Engineer: The target is an SCP2 domain-containing protein from Actinomycetes: MRAVLTWMIAVLSNQVAQAPVAGLDAGVALTLTGPGGGTWWIDEAGAFAPANGTVAAHVTAPALTFPDWGTQRSSWRDRDVTITGDAELAARFLDSVNVI

The starting minibinder is: SHIKFMLDNLGLDGVIEFIEDFIDFLKMGLNSDDKDVKELSAVPADIIVDAFKGEKKYEQADGLLKDLKKAYNDMDFDKMISLVEKILNIVKN

The two are predicted to dock like this:
Amino acid sequence: MRAVLTWMIAVLSNQVAQAPVAGLDAGVALTLTGPGGGTWWIDEAGAFAPANGTVAAHVTAPALTFPDWGTQRSSWRDRDVTITGDAELAARFLDSVNVI
Amino acid sequence: SHIKFMLDNLGLDGVIEFIEDFIDFLKMGLNSDDKDVKELSAVPADIIVDAFKGEKKYEQADGLLKDLKKAYNDMDFDKMISLVEKILNIVKN
Repeated sequence: MRAVLTWMIAVLSNQVAQAPVAGLDAGVALTLTGPGGGTWWIDEAGAFAPANGTVAAHVTAPALTFPDWGTQRSSWRDRDVTITGDAELAARFLDSVNVI
Repeated sequence: SHIKFMLDNLGLDGVIEFIEDFIDFLKMGLNSDDKDVKELSAVPADIIVDAFKGEKKYEQADGLLKDLKKAYNDMDFDKMISLVEKILNIVKN
């Protein structure tokens, strides 16, 4: 599961850097839980493995769900995706995620 | 293309690990009696179909990709695993 998530995050990082949503410079942390998961820090420059910074929003989801909603095969709103902090920023970010 | 992006950024070994990880997803679905787990664990088969679609370097896999899409639609985990293993062998050679 690690290599799948690593590839999806690499594609996401490139997409974010090309077309960041409004306010993404405030930062969003994405935590994928379970096997192959981890935490990435996302801003207008891309997605980065853990940094010592603050973020405006945290998004947490089971890693098993990421291939499904991260490619928009389903809506993240229909999956076990949890937001803390700036919910409007997190929702804008999540709506923009379409890795494939 | 998505496979070209993976080769450029992860190398051949990274693409091999990617496909091997998808086999692990499919085995999780095969061995689960939870319908939601089966649905989510099959998604990687559909991602492989999309990632390889139209890629000239692996055009010999086109027939396998068509069969894999059908196996995904049928939720046939044994067939999806067998087809993904064949695609992996093409990538390795």

How does it sit?

Analyst: All structures and binding outcomes here are computed, not measured. Binder helix 1 lies against target Trp7, Val11 and Ile100. Helix 2 covers target Met1, Val4 and Leu64, with binder Asp21 hydrogen-bonding to the target's N-terminal backbone. Helix 3 crosses target Pro67 and forms salt bridges with target Arg73 and Arg79.

Engineer: Is Phe22Val, in binder helix 2, a gain or a loss?

Analyst: A predicted gain, and it becomes the reference, the design to build on and compare against. Phenylalanine rests on target Val4, which valine only grazes, but binder Pro44 and Asp50 now reach target Pro67 and Ile100. Less bulk may let helix 3 settle closer.

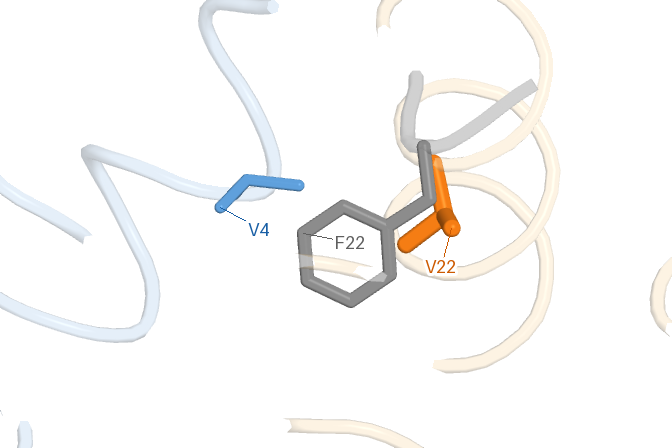
Phe22Val beside target Val4, with the old side chain gray, the new one orange and target residues blue. Dashes in these pictures mark polar contacts in a single prediction; only those that persist from model to model count as bonds in the text.

Engineer: Would you keep Phe18Tyr, in the same helix, or drop it?

Analyst: Either way; predicted binding hardly shifts, so the reference stays. Both rings lie against target Val4 and Trp7, and the hydroxyl seems to add little.

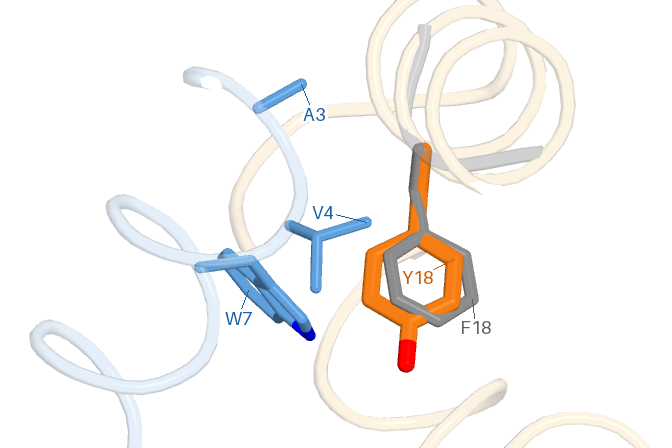
Phe18Tyr with target Ala3, Val4 and Trp7.

Engineer: What consequence does Phe18Lys have together with Asp46Glu in helix 3?

Analyst: Modelled binding becomes much weaker. Lysine hydrogen-bonds with target Trp7 but leaves Val4, and binder Asp21 loses two backbone bonds. Glutamate keeps the salt bridge to target Arg73 without aspartate's packing or backbone hydrogen bond. Either mutation could be responsible.

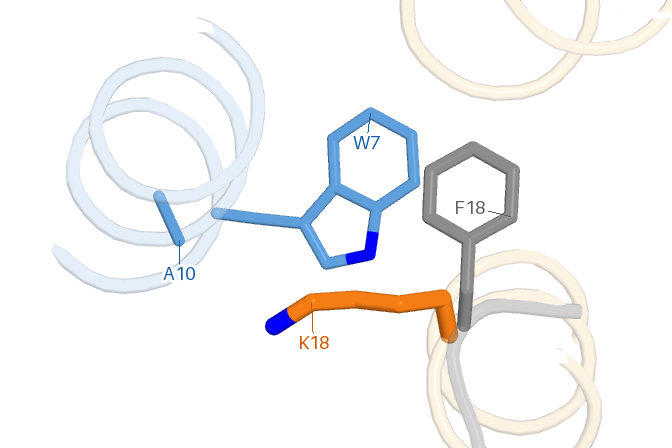
Phe18Lys with target Trp7 and Ala10, the old binder laid onto the new pose.

Engineer: Suppose Asp21Tyr and Glu39Thr are introduced. What happens?

Analyst: Binding is expected to weaken. Tyrosine leans on target Val4 and Trp7, giving up the hydrogen bonds at the start of that helix, where exposed backbone amides generally suit aspartate. In binder helix 3, threonine loses the salt bridge to target Arg79. Both losses may matter.

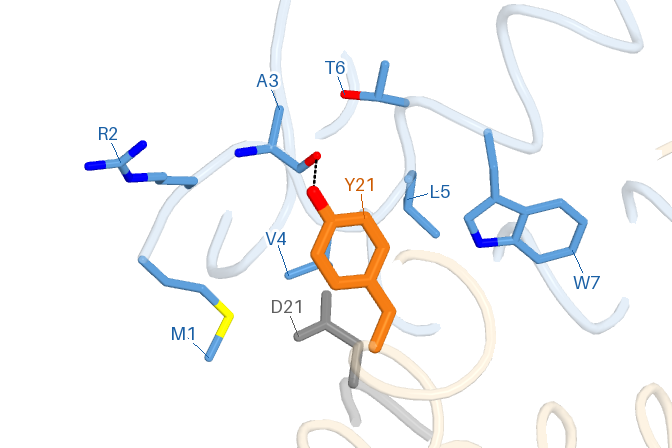
Asp21Tyr with target Met1 through Trp7.

Engineer: Is Phe5Glu with Val43Leu a gain or a loss?

Analyst: A large predicted loss. In the reference, binder Phe5 on helix 1 covers target Val11 and Asn14, whereas glutamate finds no lasting partner. On helix 3, leucine meets target Pro67 and Asp68 as valine does. The bridge to target Arg79 also goes, and this design alone cannot divide the blame.

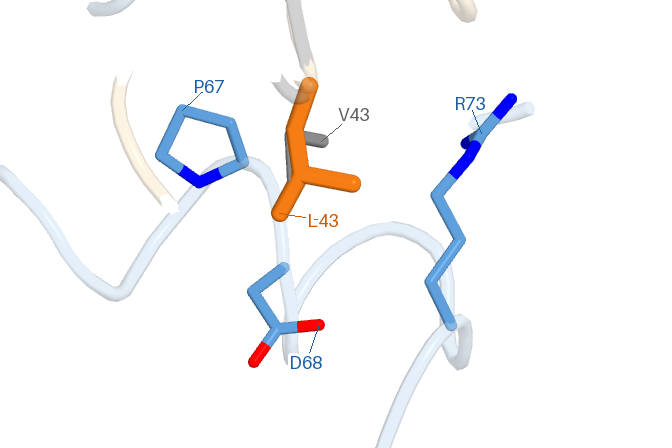
Val43Leu with target Pro67, Asp68 and Arg73.

Engineer: Would you keep Asp21Ile with Asp50Asn?

Analyst: Drop them; predicted binding suffers badly. Isoleucine touches target Val4, but its side chain cannot hydrogen-bond to the backbone. Neutral asparagine, in helix 3, loses the salt bridge to target Arg73 and the contact with Ile100. Two polar anchors disappear together, which plausibly explains the drop.

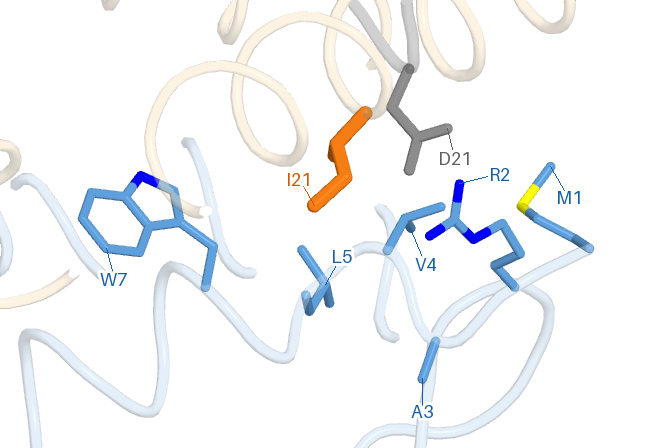
Asp21Ile with target Met1 through Leu5, and Trp7.

Engineer: What do His2Ile and Asp21Ser do to binding?

Analyst: It is essentially unchanged in the predictions. Isoleucine takes over histidine's contacts from helix 1 to target Trp7 and Ile100. Serine hydrogen-bonds to the backbone of target Met1 and Val4, suggesting that a small polar group can serve here without a charge. Neither mutation is carried forward.

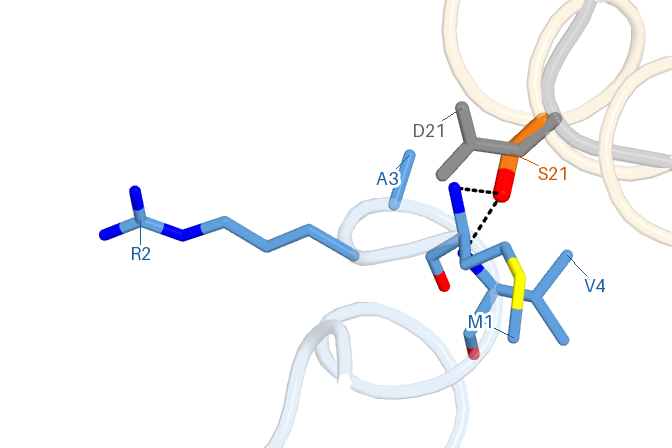
Asp21Ser with target Met1, Arg2, Ala3 and Val4.

Engineer: Suppose helix 1 receives Phe5Tyr and Met6Ile. What happens?

Analyst: Little change is expected, and the reference stands. Tyrosine holds target Val11 while losing Asn14, and isoleucine replaces methionine against target Trp7. The hydrophobic cover apparently remains sufficient.

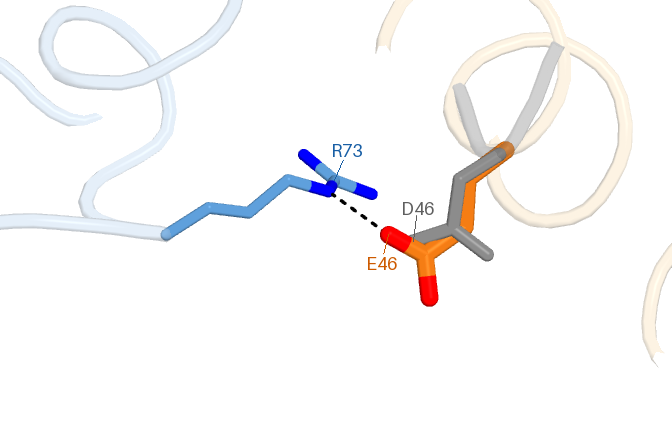
Asp46Glu beside target Arg73.

Engineer: To keep the order straight, take Ser41Ile with Asp46Glu, in helix 3, which comes just before that helix 1 pair and starts from the same reference. Gain or loss?

Analyst: A large computed loss. Serine and isoleucine both merely brush target Leu64. Glutamate still pairs with target Arg73 but again lacks the backbone hydrogen bond, and helix 2 sheds contacts with target Met1, Val4 and Leu64. Two poor designs share Asp46Glu, so its extra length is suspect, though not isolated. Phe5Tyr with Met6Ile, by comparison, preserves most of its own packing.

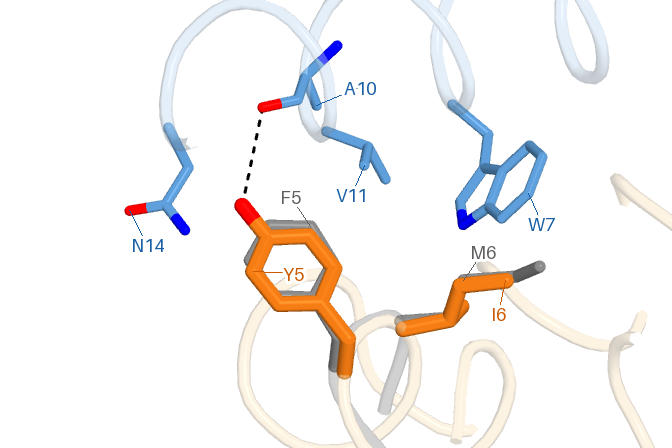
Phe5Tyr and Met6Ile with target Trp7, Ala10, Val11 and Asn14.

Engineer: Would you keep Val43Leu on its own?

Analyst: Drop it; modelled binding suffers greatly, even with binder Phe5 intact. Leucine retains target Pro67 and Asp68, yet binder Met28 loses target Leu64 and binder Glu39 loses target Arg79. Its shape may nudge the helices out of position.

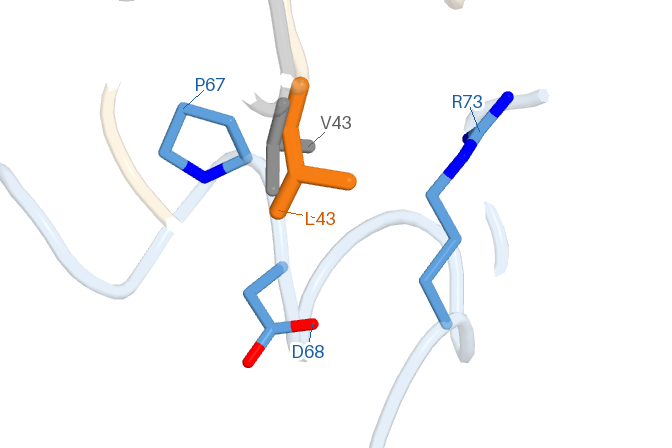
Val43Leu beside target Pro67, Asp68 and Arg73.

Engineer: What consequence do Leu10Phe and Val15Leu have?

Analyst: Predicted binding becomes stronger, and both enter the reference. At binder position 10, in helix 1, leucine reaches only target Trp7, while the broader ring spans Thr6, Trp7 and Ala10. Binder Asp21 also regains its bond to target Val4. Position 15, in helix 2, has no stable target contact either way, so the ring is the likelier contributor, though an internal effect remains possible.

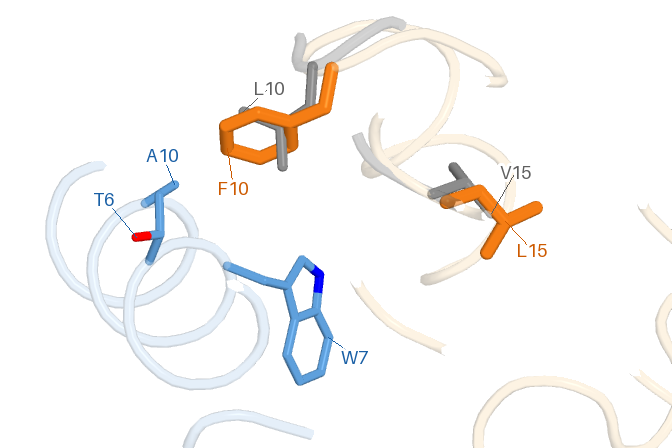
Leu10Phe and Val15Leu with target Thr6, Trp7 and Ala10.

Engineer: Suppose Glu17Val goes into helix 2. What happens?

Analyst: Little change is predicted, so glutamate stays. Both side chains only skim target Ala3, probably too lightly for their chemistry to matter.

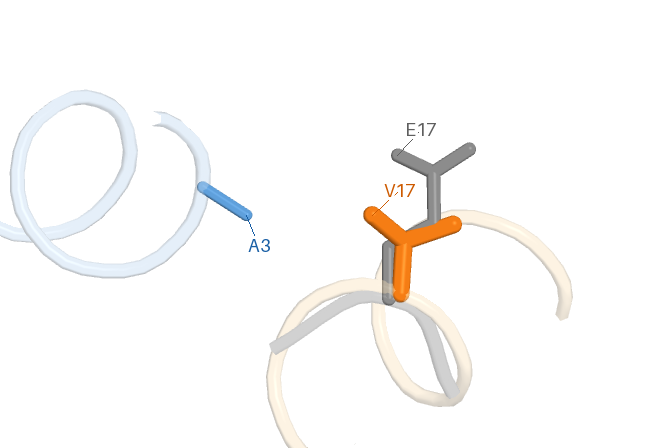
Glu17Val beside target Ala3.

Engineer: Is Asp46Leu with Ile47Asn a gain or a loss?

Analyst: A large predicted loss. Leucine touches target Arg73 without the salt bridge or backbone bond. Asparagine hydrogen-bonds to that arginine but abandons isoleucine's seat among target Trp7, Pro67, Thr71 and Ile100. Both seem mismatched: a nonpolar group faces a charge, and a polar one replaces hydrophobic packing.

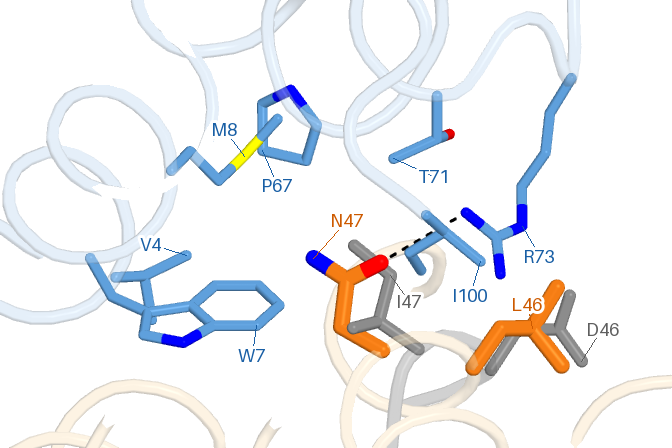
Ile47Asn and Asp46Leu with target residues including Trp7, Pro67, Thr71, Arg73 and Ile100.

Engineer: Would you keep Phe10Tyr with Pro44Phe?

Analyst: Drop them; computed binding suffers severely. Tyrosine retains target Ala10 but loses Thr6 and Trp7. The new helix 3 phenylalanine keeps proline's contact with target Pro67 and adds Val4, while binder Phe25 loses both. Crowding is plausible, but the hydroxyl could also hurt.

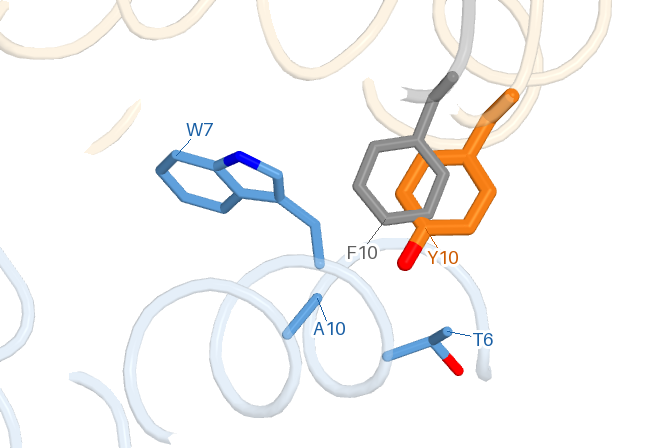
Phe10Tyr with target Thr6, Trp7 and Ala10.

Engineer: What effect do Phe25Ile and Ala51Ile have?

Analyst: Modelled binding becomes stronger, and both join the reference. Binder Ile25, in helix 2, keeps target Met1 and Val4 but gives up Leu64 and Pro67. Binder Ile51, in helix 3, reaches target Trp7, where alanine has no lasting contact. The benefit could come from that added packing, from less bulk at position 25, or both.

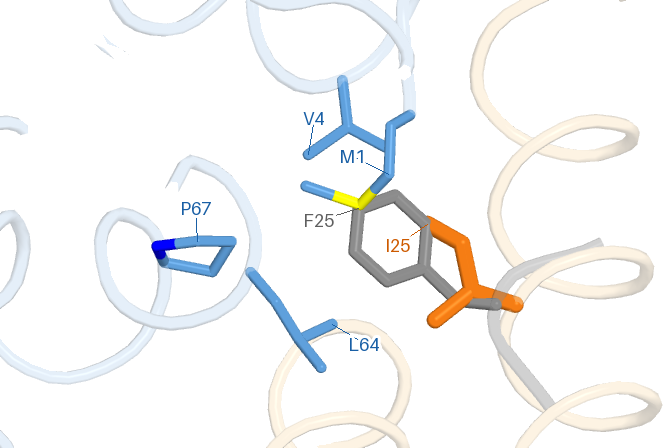
Phe25Ile with target Met1, Val4, Leu64 and Pro67.

Engineer: Suppose Glu17Trp and Val43Ile are introduced. What happens?

Analyst: Little change is expected, and the reference holds. Tryptophan spreads over target Arg2, Ala3 and Thr6, and isoleucine adds target Arg73 to Pro67 and Asp68. The contacts don't explain why this brings no gain. Isoleucine branches next to the backbone like valine, which may be why it is tolerated where leucine is not.

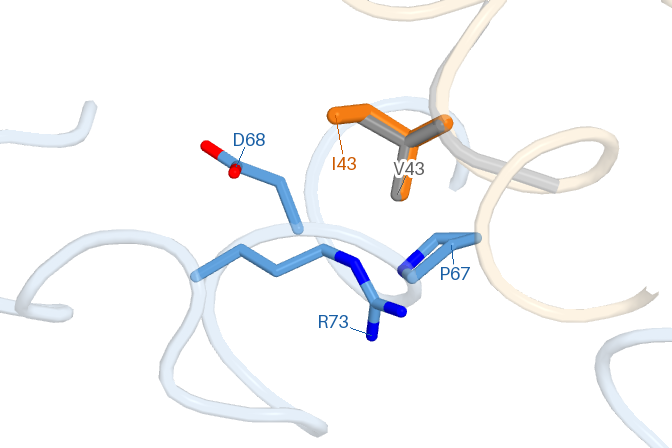
Val43Ile with target Pro67, Asp68 and Arg73.

Engineer: Which design is best overall?

Analyst: The one carrying Leu10Phe, Val15Leu, Phe22Val, Phe25Ile and Ala51Ile, with a confidently modelled interface and far better predicted binding than the start: SHIKFMLDNFGLDGLIEFIEDVIDILKMGLNSDDKDVKELSAVPADIIVDIFKGEKKYEQADGLLKDLKKAYNDMDFDKMISLVEKILNIVKN

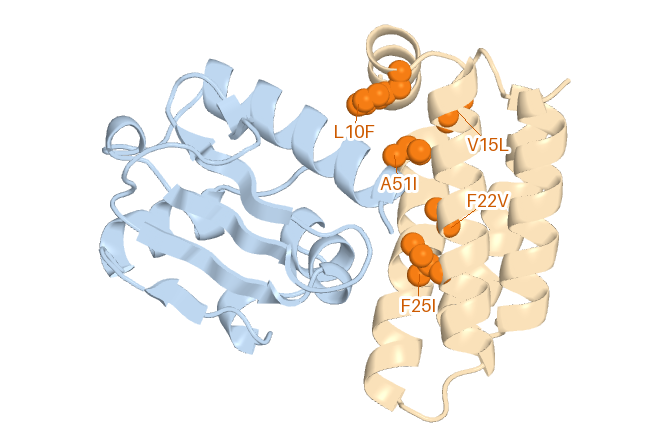
The final complex, target pale blue and binder pale orange, with side chains that differ from the start as orange spheres.

Engineer: What does this target want from a binder?

Analyst: The predictions favor hydrophobic cover along the target helix bearing Trp7: aromatic rings at binder positions 5 and 18, phenylalanine at 10, and isoleucine at 47 and 51. They favor a small hydrogen-bonding residue at binder position 21 for the target's N-terminal backbone, aspartates at 46 and 50 for target Arg73, and valine or isoleucine at 43 against target Pro67. Compact branched residues suit binder positions 22 and 25.

The clearest thing to avoid is leucine at 43. Designs with bulky residues at 21 or 44, charges at 5 or 18, a replacement for Asp46 or asparagine at 47 also have weaker predicted binding, though those lessons rest on paired mutations.